# Minibinder variants against a Bacillaceae Spo0B-domain protein

A tryptophan sits in the middle of the helical binding site on this target, the sporulation initiation phosphotransferase B C-terminal domain-containing protein from Bacillaceae. Leucines and isoleucines extend the surface on either side of it, interspersed with polar and charged residues. The binder is a 68-residue miniprotein that lays two helices, joined by a short loop, along this surface.

Target sequence: MKNNLNEWNIVDLLSHSRHDWMNKLQLIKGNLSLQKYDRVNDIIEEVIIESQQESKLCNLKMPEFASYLLTFNWSNHHLLLEYEILGDIRSLEPFDEAVTKWSRSFLDILENIVDKCSENHVNITIDLNTSEAGVRFFFDFNGIINDTDHIENWLKAIDHSQLVVNEYHVDTYELTTVISFGI

Starting binder sequence: LSSRSGGSSSARRRRFRRELRDLQDFRDFMLSEIGKLKDLFTPEQYERLRSAFLGMFDKLYARFLAQQ

In the starting design, binder Met30, Leu49, Phe53 and Met56 surround that tryptophan, target Trp21. All structures and binding effects here are computed, not measured, and reflect a prediction model's judgment of the interface. Each trial changes the binder and is compared with the working design, meaning the best variant up to that point.

1. Q67E puts a negative charge near the end of the binder's second helix, where Gln67 hydrogen bonds to the backbone of target Trp8. Predicted binding is about the same, and the working design keeps glutamine. The glutamate finds no lasting partner on the target, which suggests that the original hydrogen bond contributes little.

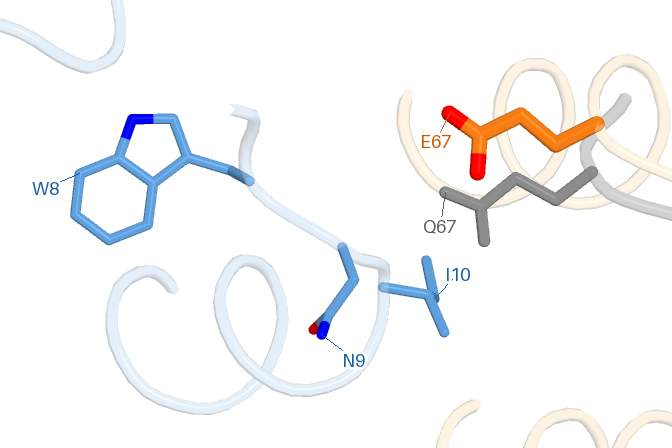
Q67E beside target Trp8, Asn9 and Ile10, with the old side chain in gray, the new one in orange and target residues in blue. Each close-up shows one of several predicted models, with close polar atoms joined by dashes; the description keeps to bonds found in a majority of the models.

2. E33L replaces a first-helix glutamate that only grazes target Leu25. The variant scores far below the working design and is dropped. It cannot be placed on the target with confidence, so there are no reliable contacts to explain the loss. A nearby target leucine is evidently not enough to make a position suit a hydrophobic side chain.

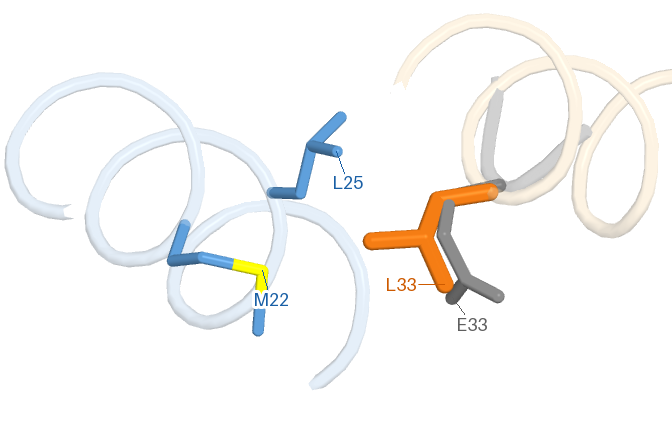
E33L with target Met22 and Leu25.

3. I34Y/R48A alters both helices. Binder Ile34 rests against target Leu25, while binder Arg48 forms a salt bridge with target Glu45 and lies along target Ile48. The pair is strongly disfavored by the calculation and is not kept. No dependable binding arrangement emerges. Crowding by the tyrosine and loss of the salt bridge are both plausible causes, and this trial cannot separate them.

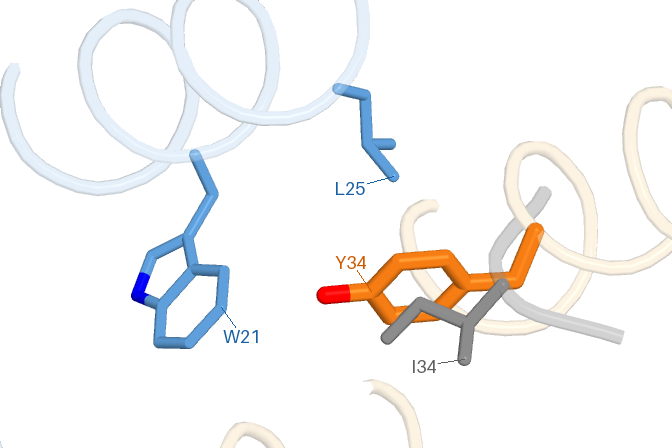
I34Y with target Trp21 and Leu25.

4. M56H exchanges a second-helix methionine that touches target Ser17 and Trp21. This variant is predicted to bind much more tightly and becomes the working design. His56 stays against the tryptophan and hydrogen bonds to target Ser17 and Glu54. Elsewhere, binder Glu33 gains contact with target Met22, and binder Leu49 loses contact with Trp21. The likely advantage is that the histidine ring offers a flat surface to the tryptophan while its nitrogens satisfy polar neighbors that methionine serves poorly.

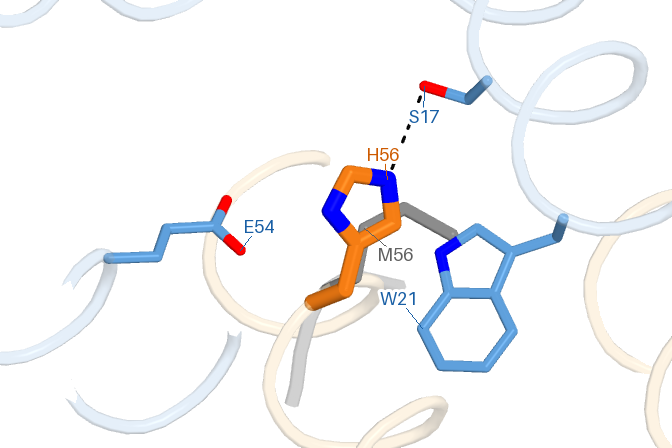
M56H among target Ser17, Trp21 and Glu54.

5. L60Y acts a turn farther along the second helix, where Leu60 lightly brushes target Leu13, Leu14 and Ser17. Predicted binding is weaker, so leucine stays. The tyrosine makes only glancing contact with target Leu13, Ser17 and Trp74. Its larger, stiffer side chain may fit this space less well.

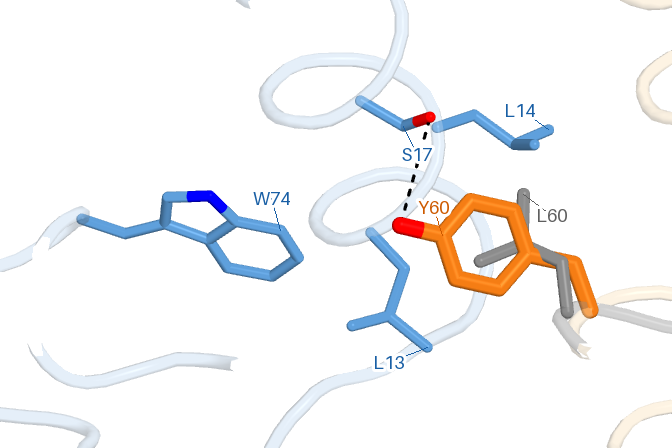
L60Y near target Leu13, Leu14, Ser17 and Trp74.

6. Q45Y/A52I enlarges two second-helix residues. Gln45 hydrogen bonds to target Asn41 and touches target Ile44, while Ala52 sits just within reach of target Trp21, Val47, Ile48 and Ser51. The variant scores below the working design and is set aside. Ile52 presses against the residues that alanine only approached, and Tyr45 keeps the Ile44 contact but bonds to target Glu45 in place of Asn41. First-helix contacts with target Leu14, Arg18 and Met22 disappear as others form, including a salt bridge from binder Glu33 to target Lys29. The added bulk may shift the whole binder, though neither change can be blamed alone.

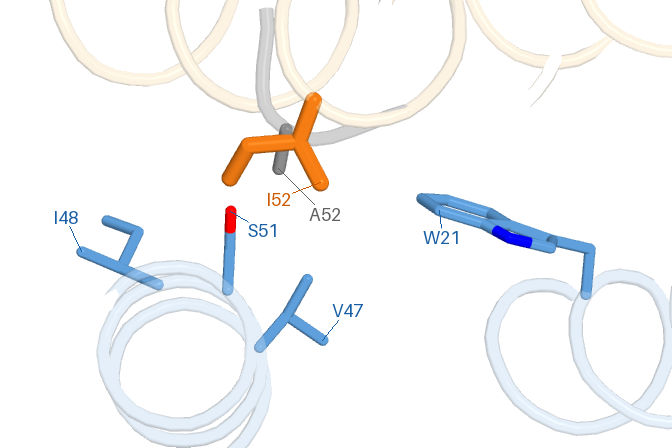
A52I facing target Trp21, Val47, Ile48 and Ser51.

7. L60F substitutes phenylalanine for the leucine that skims target Leu13, Leu14 and Ser17. The calculation disfavors it, and Leu60 remains. The ring makes fuller contact with those residues and reaches target Trp74, so the contacts alone do not explain the result. Since tyrosine also scores lower, aromatic size or shape is a likelier problem than the tyrosine hydroxyl.

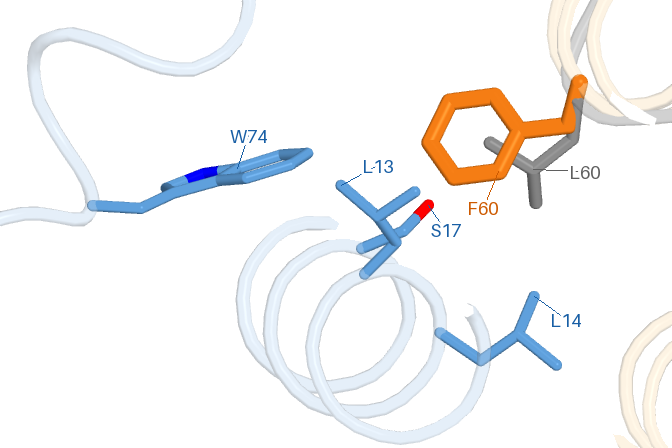
L60F near target Leu13, Leu14, Ser17 and Trp74.

8. R63L removes a charge late in the second helix, where the working design's Arg63 hydrogen bonds to target Ser67. The variant scores about level with the working design and is not adopted. Leu63 lies against target Leu13 and Ser67. Either the nonpolar contact offsets the lost bond, or neither matters much.

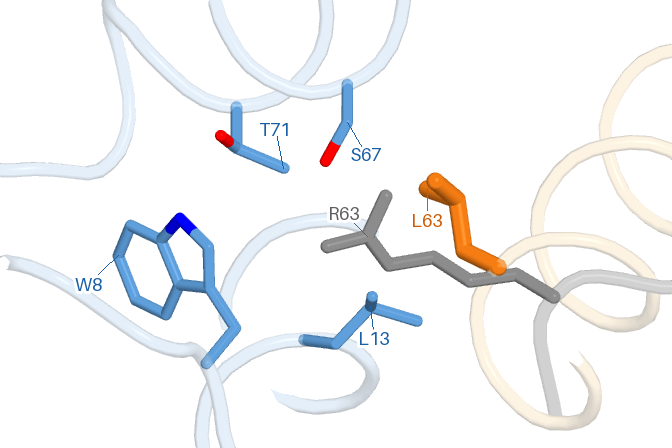
R63L with target Trp8, Leu13, Ser67 and Thr71.

9. D22Y replaces a first-helix aspartate in marginal contact with target Leu14. Predicted binding is essentially unchanged, and Asp22 stays. The tyrosine leans on target Val11, probably too near the rim of the site to add much.

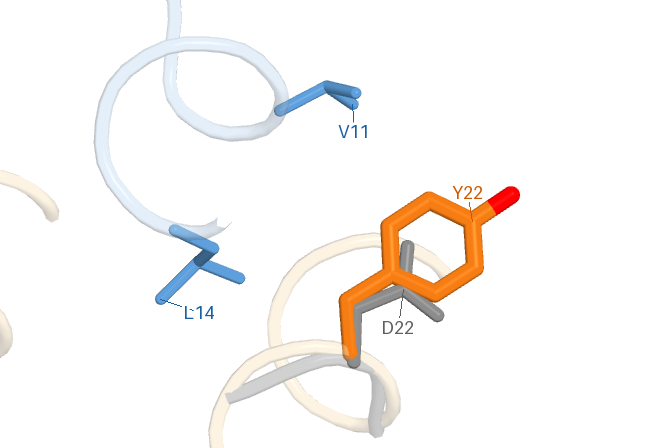
D22Y beside target Val11 and Leu14.

10. I34P puts proline in place of the first-helix isoleucine that meets target Leu25. The variant is predicted to bind far more weakly and is discarded. Its position on the target is uncertain. Proline lacks the backbone amide hydrogen that a helix uses for hydrogen bonding, so it probably distorts the helix as well as removing the isoleucine's contact.

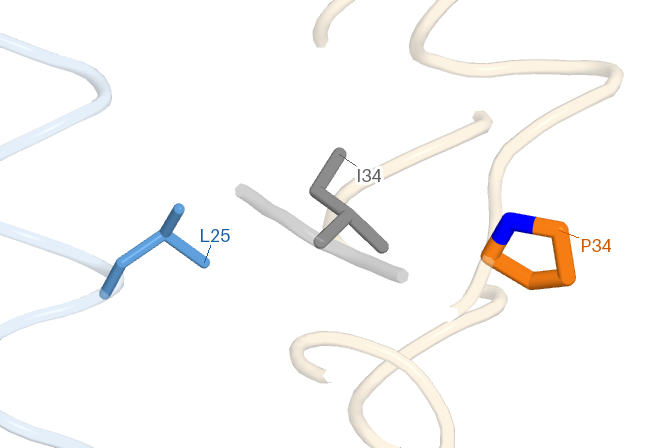
I34P near target Leu25, with the variant laid onto the earlier design's pose.

11. L40Y changes the end of the first helix, where Leu40 sits against target Leu32. The calculation shows no real preference, so leucine is retained. Tyr40 touches the same target leucine, while binder Gln67 regains its bond to the target Trp8 backbone and binder Glu33 leaves target Met22. This position appears open enough to accept either side chain.

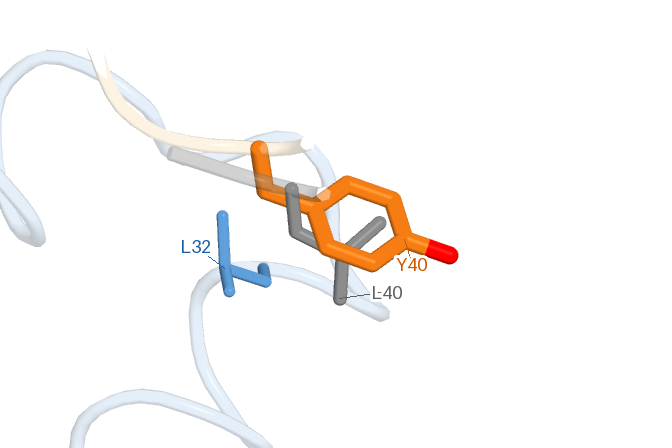
L40Y against target Leu32.

12. F41V shrinks a loop residue whose ring contacts target Ile28 and Ile44. Predicted binding is stronger, and the change joins the working design. Val41 touches target Leu32 instead, and binder Leu37 takes up the contact with Ile28. Binder Glu33 also gains a salt bridge with target Lys29, and binder Arg63 reaches target Leu5. A smaller loop residue may let the first helix settle more snugly.

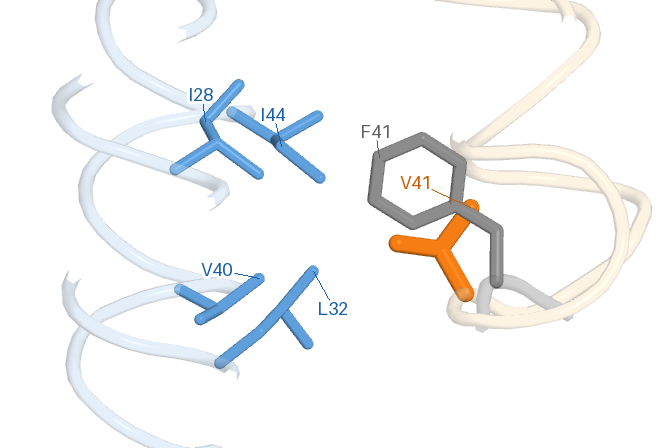
F41V among target Ile28, Leu32, Val40 and Ile44.

13. Q45T shortens the residue that hydrogen bonds to target Asn41 and touches target Ile44. The variant is predicted to bind more weakly, so Gln45 stays. Threonine keeps the Ile44 contact but loses the bond, and first-helix contacts with target Leu14, Arg18 and Met22 give way to others with target Leu25. Tyrosine at this position also loses the Asn41 bond, which suggests that glutamine's reach and amide group help set the binder's alignment.

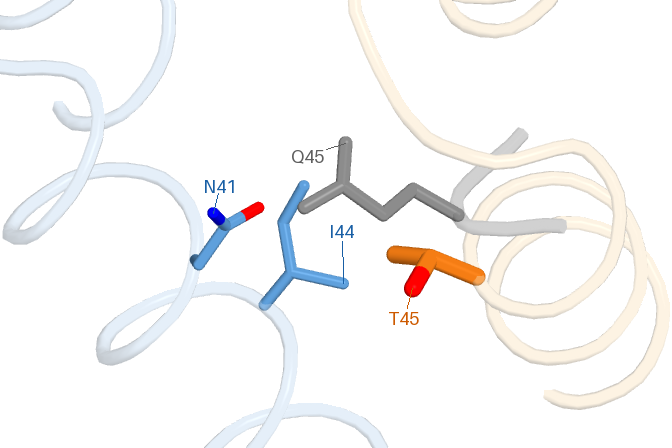
Q45T beside target Asn41 and Ile44.

14. Q67I makes the binder's C-terminal end more hydrophobic, at a glutamine that now only brushes target Leu5, Asn6 and Trp8. Predicted binding hardly moves, and the change is not carried forward. Like glutamate, isoleucine holds no persistent target contact, so this position probably lies outside the useful interface.

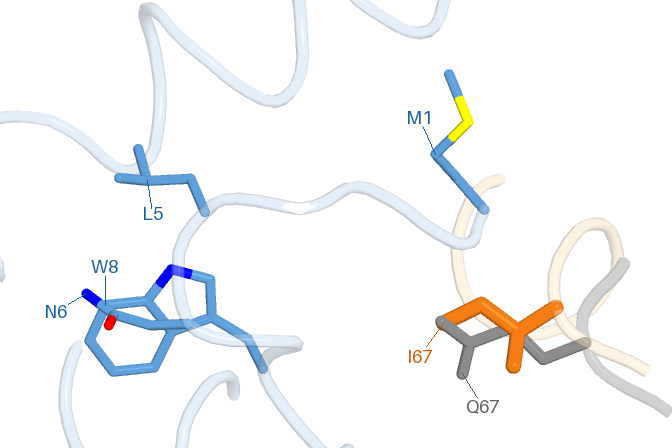
Q67I near target Met1, Leu5, Asn6 and Trp8.

15. K59R/F64W changes two second-helix residues. Lys59 lies across target Glu54, Ser55 and Cys58, and Phe64 covers target Ile10. The pair scores above the working design, and both changes are kept. Arg59 preserves the lysine's contacts, adds a salt bridge with Glu54, and hydrogen bonds to the side chain and backbone of target Ser51. Trp64 still covers Ile10, while binder Met30 and Leu60 gain contact with target Arg18 and Leu13, respectively. Arginine's broad guanidinium group, able to engage several partners at once, is a plausible source of the gain, but the tryptophan may also contribute.

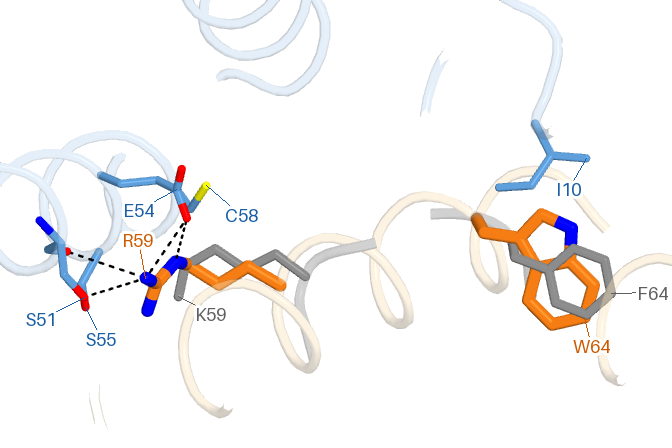
K59R/F64W with target Ile10, Ser51, Glu54, Ser55 and Cys58.

16. L49V/A52Y redistributes bulk along the second helix. Leu49 contacts target Ile28 and Val47, and Ala52 lies at the fringe of target Trp21, Val47, Ile48 and Ser51. Predicted binding is much weaker, and neither change is kept. Val49 gives up the leucine's partners for target Ile44, and Tyr52 rests on Ile48 and Ser51. The valine may leave a gap, the tyrosine may prop the helices apart, or both.

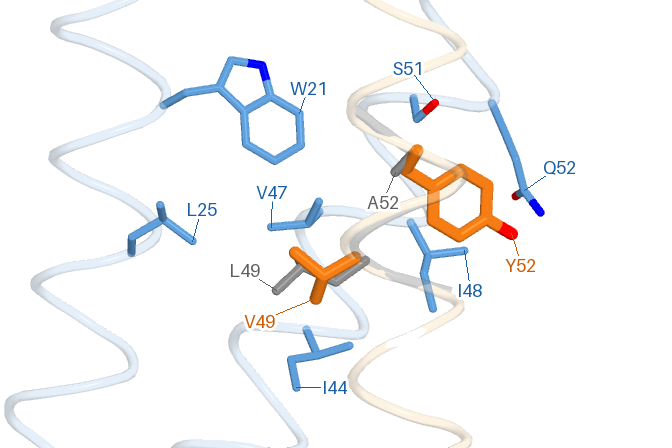
L49V/A52Y facing target Trp21, Ile44, Val47, Ile48 and Ser51.

17. R48K/L60R replaces the arginine that pairs with target Glu45 and touches target Ile48, along with the leucine now seated against target Leu13 and Leu14. The combination is disfavored by the calculation and dropped. Lys48 preserves the arginine's interactions. Arg60 leaves the leucines for a salt bridge with target Glu54, and binder His56 loses its bond to that glutamate. Lost hydrophobic contact and competition for Glu54 are likely causes, although L60R is not tested alone.

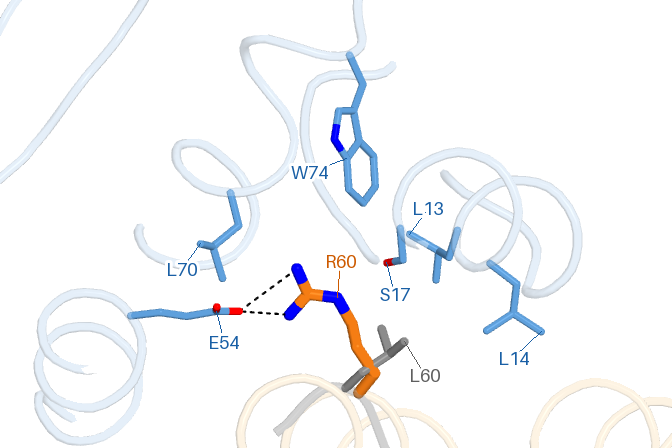
L60R with target Leu13, Leu14, Ser17 and Glu54.

18. K36H swaps a first-helix lysine that scarcely reaches target Lys29. The variant scores on a par with the working design, which keeps Lys36. Histidine makes the same faint contact, suggesting that neither side chain does much for the interface.

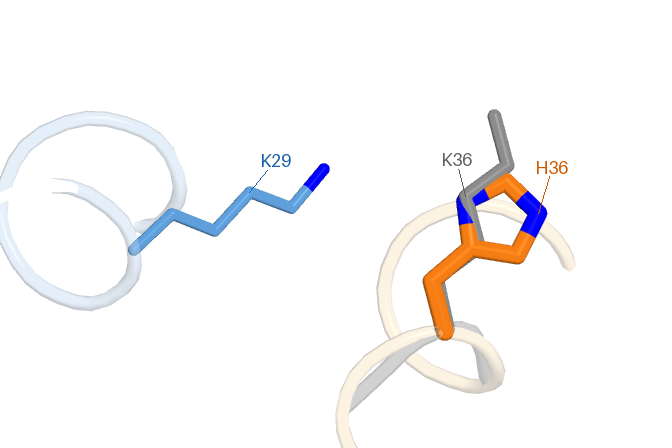
K36H beside target Lys29.

The best design overall carries F41V/M56H/K59R/F64W. It is predicted to bind much more tightly than the starting design, and its interface is modelled with confidence.

Final binder sequence: LSSRSGGSSSARRRRFRRELRDLQDFRDFMLSEIGKLKDLVTPEQYERLRSAFLGHFDRLYARWLAQQ

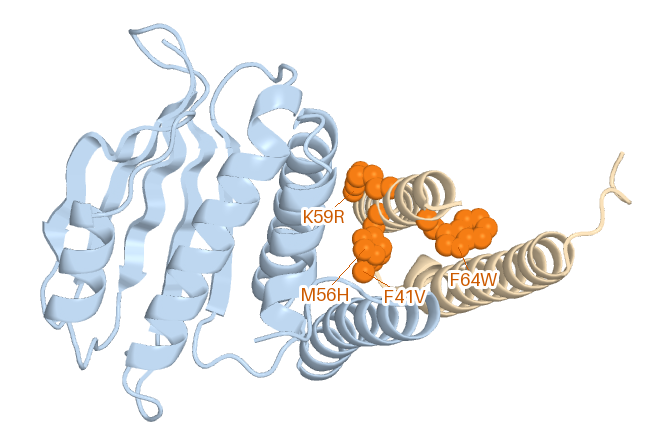
The final complex, with the target in pale blue, the binder in pale orange and the side chains that differ from the start as orange spheres.

For this target, the predictions favor a long hydrophobic face with well-placed polar partners. On the binder's first helix, Leu23, Phe26, Phe29, Met30, Ile34, Leu37 and Leu40 follow the target from Ile10 to Leu32. On the second, Leu49, Phe53, Leu60 and Trp64 complete that face, with Phe53 against target Trp21. Several of these are never varied, so their roles rest on modelled contacts alone.

The clearest single gain in predicted binding comes from histidine at binder position 56, touching target Trp21 while bonding to target Ser17 and Glu54. The predictions also favor glutamine at 45 for target Asn41, glutamate at 33 near target Lys29, leucine at 60 and a compact valine at loop position 41. The best design keeps a positive charge at 48 opposite target Glu45, and binder Arg59 and Trp64 are favored as a pair.

The calculation argues against proline at binder position 34, leucine at 33, threonine at 45 and aromatic rings at 60. Larger residues at 52, tyrosine at 34 and arginine at 60 are also suspect, though each appears only alongside another change. The substitutions tried at binder positions 22, 36, 40, 63 and 67 leave predicted binding about the same.